The target was ribonuclease VapC from Actinomycetes.

Target sequence: MNFLFDTNVIAELTTRTKPDERVLAWFHSTPRPSRYVSVITIGEIEAGVAATPDSLRQARYAQALADVRHEYRSRIAVIGEPEAITYVAMHRRLKAAGTNIDPADALIAATALANDWTVATRNAKHFERTGASVVNPWDHAA

Starting minibinder sequence: MSKLSPLEKSITLKGFAIFLPDEYEEIGDEIYDLASKEFGGKNGKLSKKERKRLAALLSELSDEYPDIVKEFLQ

In silico complex, binder last:
């Protein structure tokens, strides 16, 4: 089973002083080769670095981004043709159902759908009705 | 940021919220949820009460994060 980590999971694992024990236990239960991050998550991390005005904190977050890019360098999921086709089909379904979805979450969900991966996220409700499989690491028994 | 697409606004505001330091974690979580609703489509915009809540949360951060807070309060 392969996982696409939402940005909040990555942030918990990389930038929090004391990461949630349930998230840590869940993370360590996953095989390293099963762990993927979206290019959208890379973008959200970059935005967080750029938004940080304190120079010391910004440097720490920039290092965290560099560490994520290194760790996942062969497991950064791109948005190619299959993901784009999946996104259009999913977005059409959601619009027809009157369901709202944040555009970054929509791209993450489409990536997971196109690859048959499970989205790991704190905010499972954001992926409701997308058709993507979802797990919330904060619900894991520590 | 007045000309940013909904995707760009979502990535920017959510990235900002997630990477707030530990003392702002609860504020960041609430900003993240409100941002996700605001950029979710034509009919997903925040209510007047929710928009005032988002503005209040961002205003608490304006001393430390003036540039990004100013961008999203306008």
């Amino acid at each position: 089973m392969n996982f696409l980590f939402d940005t909040n999971v990555i942030a918990e694992l990389t930038t929090r002083t004391k990461p949630d024990e349930r998230v840590l236990a869940w993370f360590h239960s996953t095989p390293r080769p099963s762990r993927y991050v979206s290019v959208i998550t890379i973008g959200e991390i970059e935005a967080g670095v750029a938004a940080t005005p304190d120079s010391l904190r910004q440097a720490r977050y920039a290092q965290a981004l560099a560490d994520v890019r290194h760790e996942y360098r062969s497991r950064i999921a791109v948005i190619g043709e299959p993901e784009a086709i999946t996104y259009v089909a999913m977005h059409r379904r959601l619009k027809a159902a009157g369901t709202n979805i944040d555009p970054a979450d929509a791209l993450i969900a489409a990536t997971a759908l196109a690859n048959d991966w499970t989205v790991a996220t704190r905010n499972a409700k954001h992926f409701e009705r997308t058709g993507a499989s979802v797990v919330n690491p904060w619900d894991h028994a520590a | 940021m007045s000309k940013l697409s909904p995707l760009e606004k979502s990535i920017t505001l959510k990235g900002f919220a997630i990477f707030l330091p530990d003392e702002y974690e609860e504020i960041g979580d609430e900003i993240y949820d409100l941002a996700s609703k605001e950029f979710g489509g034509k009919n997903g915009k925040l209510s007047k009460k929710e928009r005032k809540r988002l503005a209040a949360l961002l205003s608490e951060l304006s001393d430390e994060y003036p540039d990004i807070v100013k961008e999203f309060l306008q």

None of these binders was made or assayed; all structures and binding effects are computed predictions.

## Trial 1: S10I/G40A

In binder helix 1, S10 hydrogen-bonded to target D102 and touched P103; in helix 2, G40 made a backbone hydrogen bond with target I101. S10I/G40A was predicted to bind more avidly than the starting design and became the incumbent, the best design so far. I10 lay against target D102 and P103, and A40 against N100 and I101. Added nonpolar contact probably helped, though neither change was isolated.

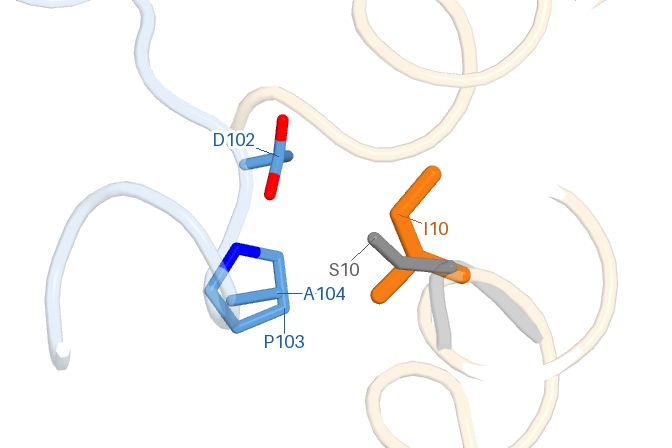
S10I beside target D102, P103 and A104, with the old side chain gray, the new one orange and target residues blue. The close-ups each come from a single predicted structure, whose polar contacts are dashed; a bond that most other predictions lack is treated as absent in the text.

## Trial 2: F19S/L20D/G28A

Binder F19, in helix 1, nestled among target A11, T15, I45, G48 and Y61; L20 (loop) and G28 (helix 2) had no stable partner. Placed in the incumbent, F19S/L20D/G28A shifted predicted binding very unfavorably. No reliable binding arrangement emerged. Serine plausibly left the ring's largely nonpolar pocket empty, although the other changes may have contributed.

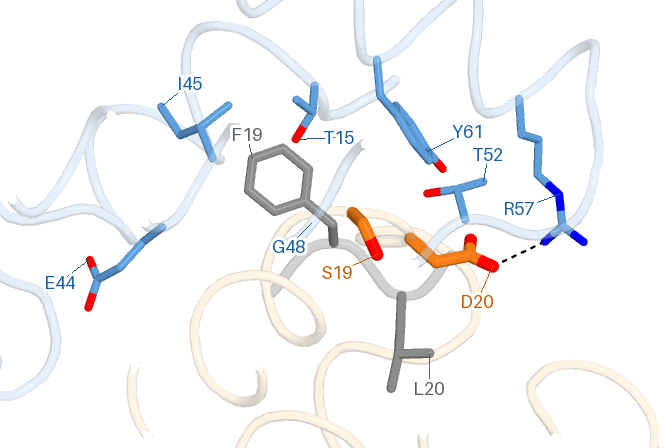
F19S and L20D near target T15, I45, G48 and Y61.

## Trial 3: I10S/Y65F

Binder I10 rested against target D102 and P103, and loop residue Y65 against P53. With I10S/Y65F, predicted association was disfavored relative to the incumbent. S10 regained its hydrogen bond to target D102 but lost P103, while F65 still touched P53. This suggested that nonpolar coverage mattered more at position 10 than the hydrogen bond, though Y65F also removed a hydroxyl.

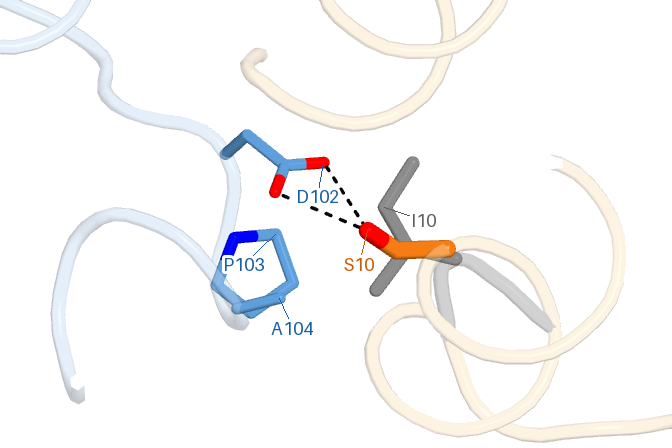
I10S beside target D102, P103 and A104.

## Trial 4: I18L/F19Y

In helix 1, binder I18 touched target T7 and N8, and F19 occupied the pocket beside target Y61. The I18L/F19Y variant was computed to be a stronger binder and replaced the incumbent. L18 additionally reached target A11, while Y19 kept the ring's contacts and hydrogen-bonded to target T14. A closer fit, the new hydroxyl or both may have been responsible.

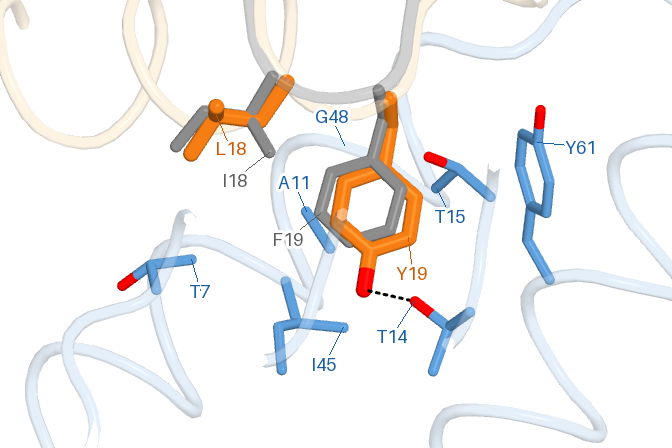
I18L and F19Y among target T7, A11, T14, I45 and Y61.

## Trial 5: F39W/E64Q

Binder F39, in helix 2, grazed target I101, D102 and P103, while E64, in helix 3, formed a salt bridge with target R57. F39W/E64Q was expected to bind less avidly than the incumbent. The larger W39 gained no firmer contact, and Q64 only brushed target P53. Losing the charge pair was the likelier cost.

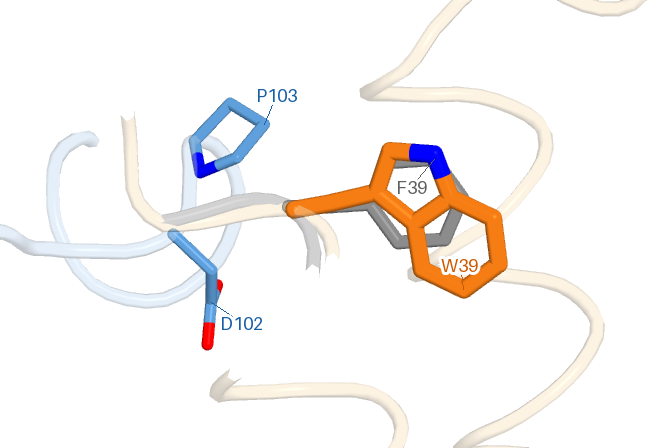
F39W beside target D102 and P103.

## Trial 6: Y24K/D29I

Binder loop residue Y24 had no lasting target contact, and D29, in helix 2, formed a salt bridge with target R122. Y24K/D29I shifted modelled binding favorably and was carried forward. K24 remained unengaged, and I29 lay against target R122. Elsewhere, binder Y65 gained a hydrogen bond to target R57, and binder I68 met target A51. These indirect gains may have helped, but the contacts gave no clear explanation.

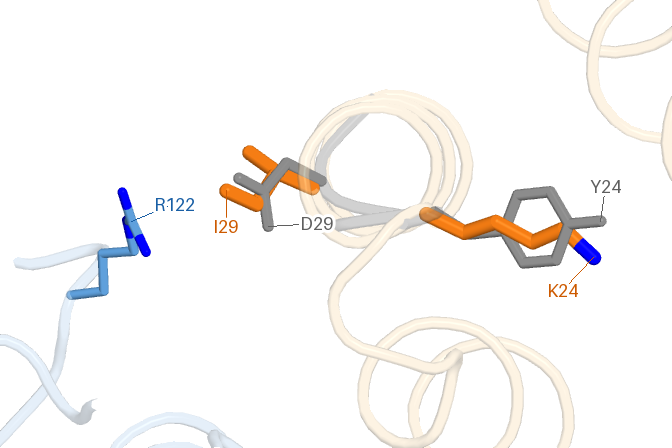
D29I and Y24K, shown with target R122.

## Trial 7: K14L/I68M

Binder K14, in helix 1, touched target E44 and formed salt bridges with D102 and D105; I68, in helix 4, touched target A51. For K14L/I68M, predicted association was strongly disfavored relative to the incumbent. M68 preserved its contact, but L14 retained only target E44. Removing a positive charge from this acidic cluster probably accounted for much of the loss.

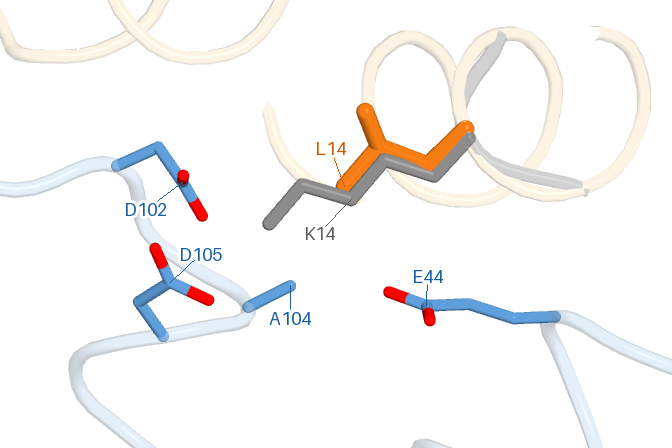
K14L among target E44, D102, A104 and D105.

## Trial 8: I10R/I68M

Binder I10 covered target D102 and P103, and I68 bordered target A51. The I10R/I68M variant was predicted to be a much weaker binder than the incumbent. Its position on the target was uncertain. Despite the nearby acid, arginine may have been too long and polar here, although I68M, shared with the previous trial, could not be excluded as a cause.

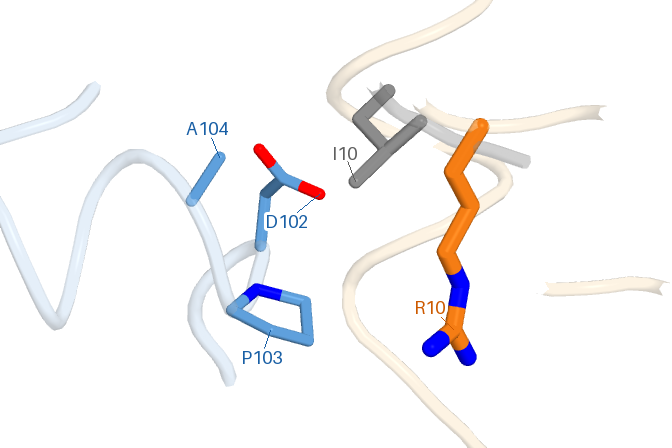
I10R near target D102, P103 and A104.

## Trial 9: I11F/L20E

Binder I11, in helix 1, contacted target E44, and the backbone of L20 hydrogen-bonded to target R16. I11F/L20E was expected to bind far less avidly than the incumbent. The complex could not be modelled with confidence. Phenylalanine may have crowded the target helix, or glutamate may have unsettled the binder loop.

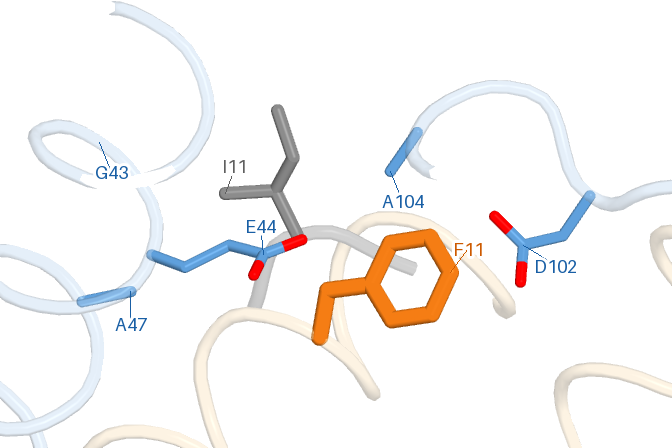
I11F overlaid on the incumbent's pose, near target G43, E44 and A47.

## Trial 10: Y19F/A40L

Binder Y19 filled its pocket and hydrogen-bonded to target T14; A40 touched target N100 and I101, with a backbone hydrogen bond to the latter. In the incumbent, Y19F/A40L shifted computed binding sharply for the worse. F19 lost target T14 and A11, while L40 lost the backbone bond and only skimmed its neighbors. Because earlier incumbents had accommodated F19, excess bulk at position 40 was a plausible contributor.

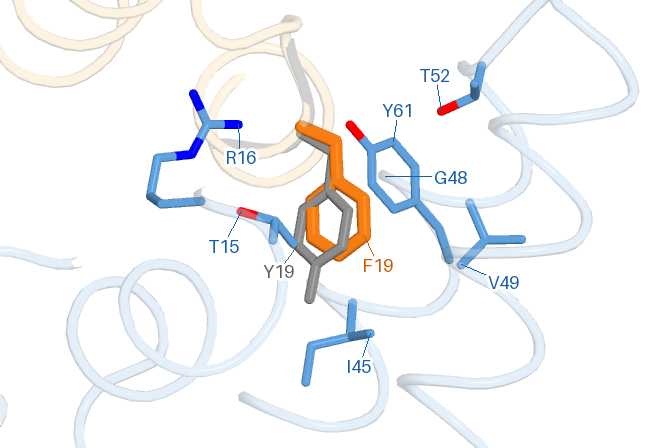
Y19F among target T15, I45, G48 and Y61.

## Trial 11: L20I/P21A

In the loop after helix 1, binder L20 bonded through its backbone to target R16, and P21 leaned against target R57. With L20I/P21A, predicted association was heavily disfavored relative to the incumbent. No dependable placement was found. Branching closer to the backbone and losing proline's rigidity could each have distorted the loop.

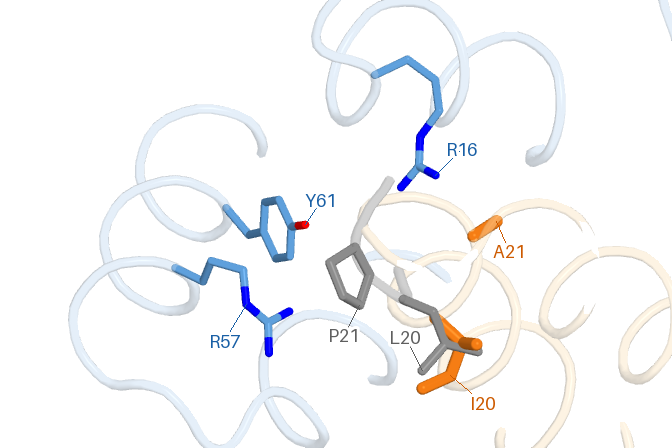
L20I and P21A overlaid on the incumbent's pose, with target R16, R57 and Y61.

## Trial 12: L18A/A40T

Binder L18 contacted target T7, N8 and A11, and A40 sat against target N100 and I101. The L18A/A40T variant was modelled as a weaker binder than the incumbent. A18 made only glancing contacts, and T40 kept its neighbors but not the backbone bond to target I101. Alanine was probably too short at position 18, and threonine may have been too large at 40.

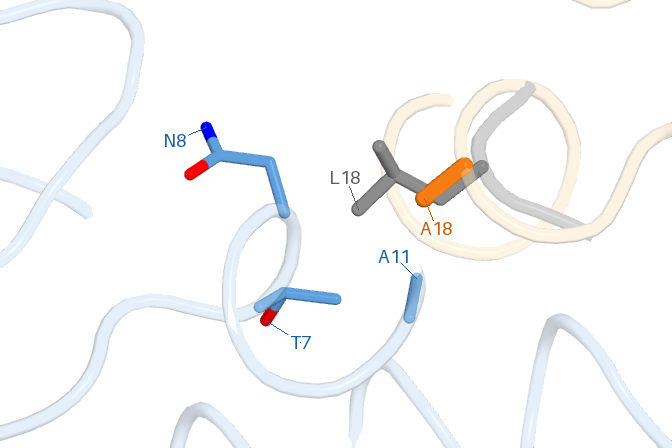
L18A beside target T7, N8 and A11.

## Trial 13: Y19L/L20R

Binder Y19 lay in the pocket lined by target I45 and Y61, and the L20 backbone engaged target R16. Y19L/L20R was predicted to bind much less avidly than the incumbent. The binding geometry was unresolved. Leucine may have filled the pocket less well than a flat ring. However, every variant replacing L20 had been similarly hard to place, always alongside other changes, so that leucine may have supported the loop.

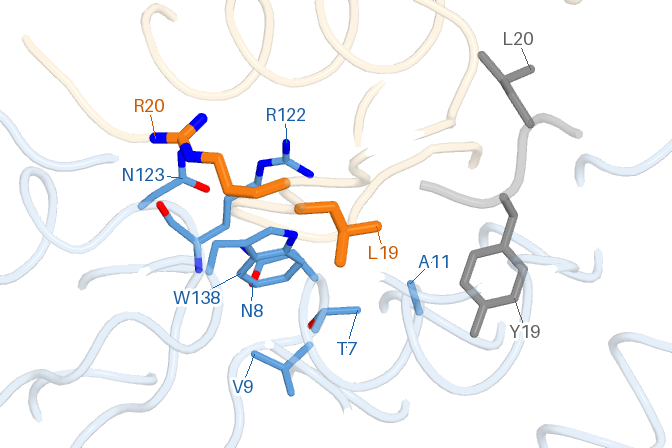
Y19L and L20R overlaid on the incumbent's pose, shown with target T7, N8, A11 and R122.

## Trial 14: Y19E/K45T

Binder Y19 touched target A11, T15, I45, G48 and Y61 and hydrogen-bonded to T14; binder loop residue K45 had no consistent partner. Y19E/K45T caused a large unfavorable shift in computed binding. E19 hydrogen-bonded to target T15 but lost A11, T14 and I45, while binder T45 reached target N100. A carboxylate was probably a poor substitute for a ring in this largely nonpolar site.

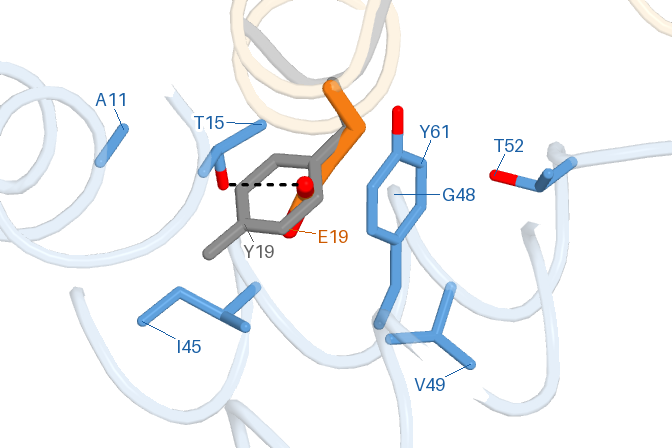
Y19E among target A11, T15, I45, G48 and Y61.

## Trial 15: L7I/E25F/Y65R

Binder L7, in helix 1, contacted target P103, A104 and L107. Binder E25, in helix 2, touched target R16 near the like-charged E12, and binder Y65 met target P53 and hydrogen-bonded to R57. For L7I/E25F/Y65R, predicted association was greatly disfavored relative to the incumbent. I7 lost target L107, and F25 still touched R16. R65 exchanged the bond to target R57 for bonds to the backbone of A50 and A51. Reduced nonpolar contact and a positive charge near target R57 may both have hurt.

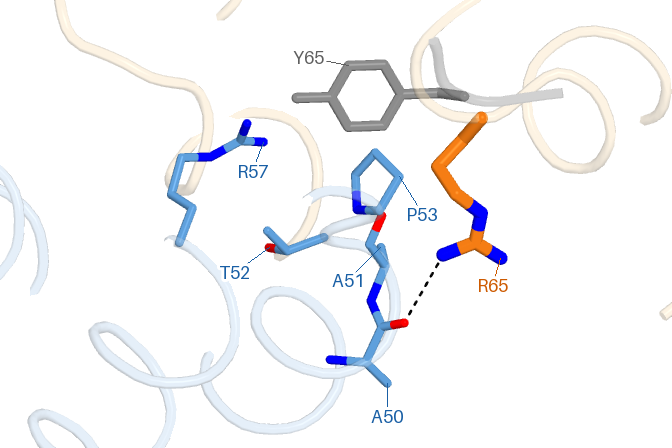
Y65R beside target A50, A51, P53 and R57.

## Trial 16: L4K/D33N/L54F

Binder D33, in helix 2, hydrogen-bonded to target N123, whereas L4 (loop) and L54 (helix 3) had no persistent target contact. The L4K/D33N/L54F variant was predicted to be a stronger binder and became the incumbent. N33 kept the hydrogen bond, and K4 and F54 stayed unengaged. Target R122 lost contact with binder I29 but formed a salt bridge with binder E25. Less negative charge facing an acidic surface may have helped, but the contacts did not settle the cause.

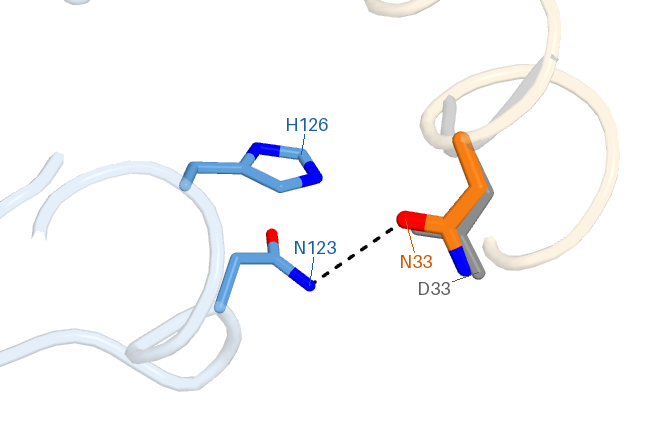
D33N beside target N123 and H126.

## Final design and target preferences

The best design overall came from trial 16 and carried L4K/S10I/I18L/F19Y/Y24K/D29I/D33N/G40A/L54F. It was predicted to bind far better than the starting design, with a confidently modelled interface.

Final sequence: MSKKSPLEKIITLKGFALYLPDEKEEIGIEIYNLASKEFAGKNGKLSKKERKRFAALLSELSDEYPDIVKEFLQ

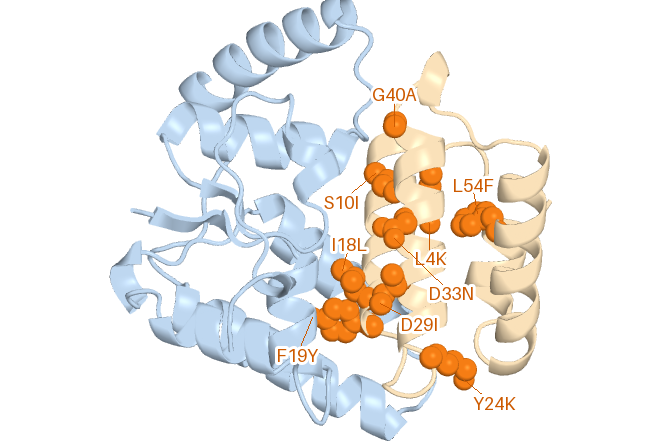
The final complex, with the target pale blue, the binder pale orange and side chains that differ from the start as orange spheres.

Because changes were always combined, individual preferences remained inferences. The predictions favored an interface carried by binder helix 1: an aromatic ring at position 19 in the pocket around target I45 and Y61, and lysine at 14 against target D102 and D105. Aliphatic side chains flanked these, with binder L7 and I10 by target P103, binder I11 by target G43 and E44, and binder L18 by target T7, N8 and A11.

Beyond that helix, the predictions favored keeping the binder's L20–P21 loop near target R16 and R57, a small residue at 40 beside target I101, and glutamate at 64 and tyrosine at 65 facing target R57. They argued against nonaromatic residues at 19, removing the charge at 14 or 64, shortening 18, replacing L20, placing arginine at 10 or 65, and adding bulk at 11 or beyond alanine at 40.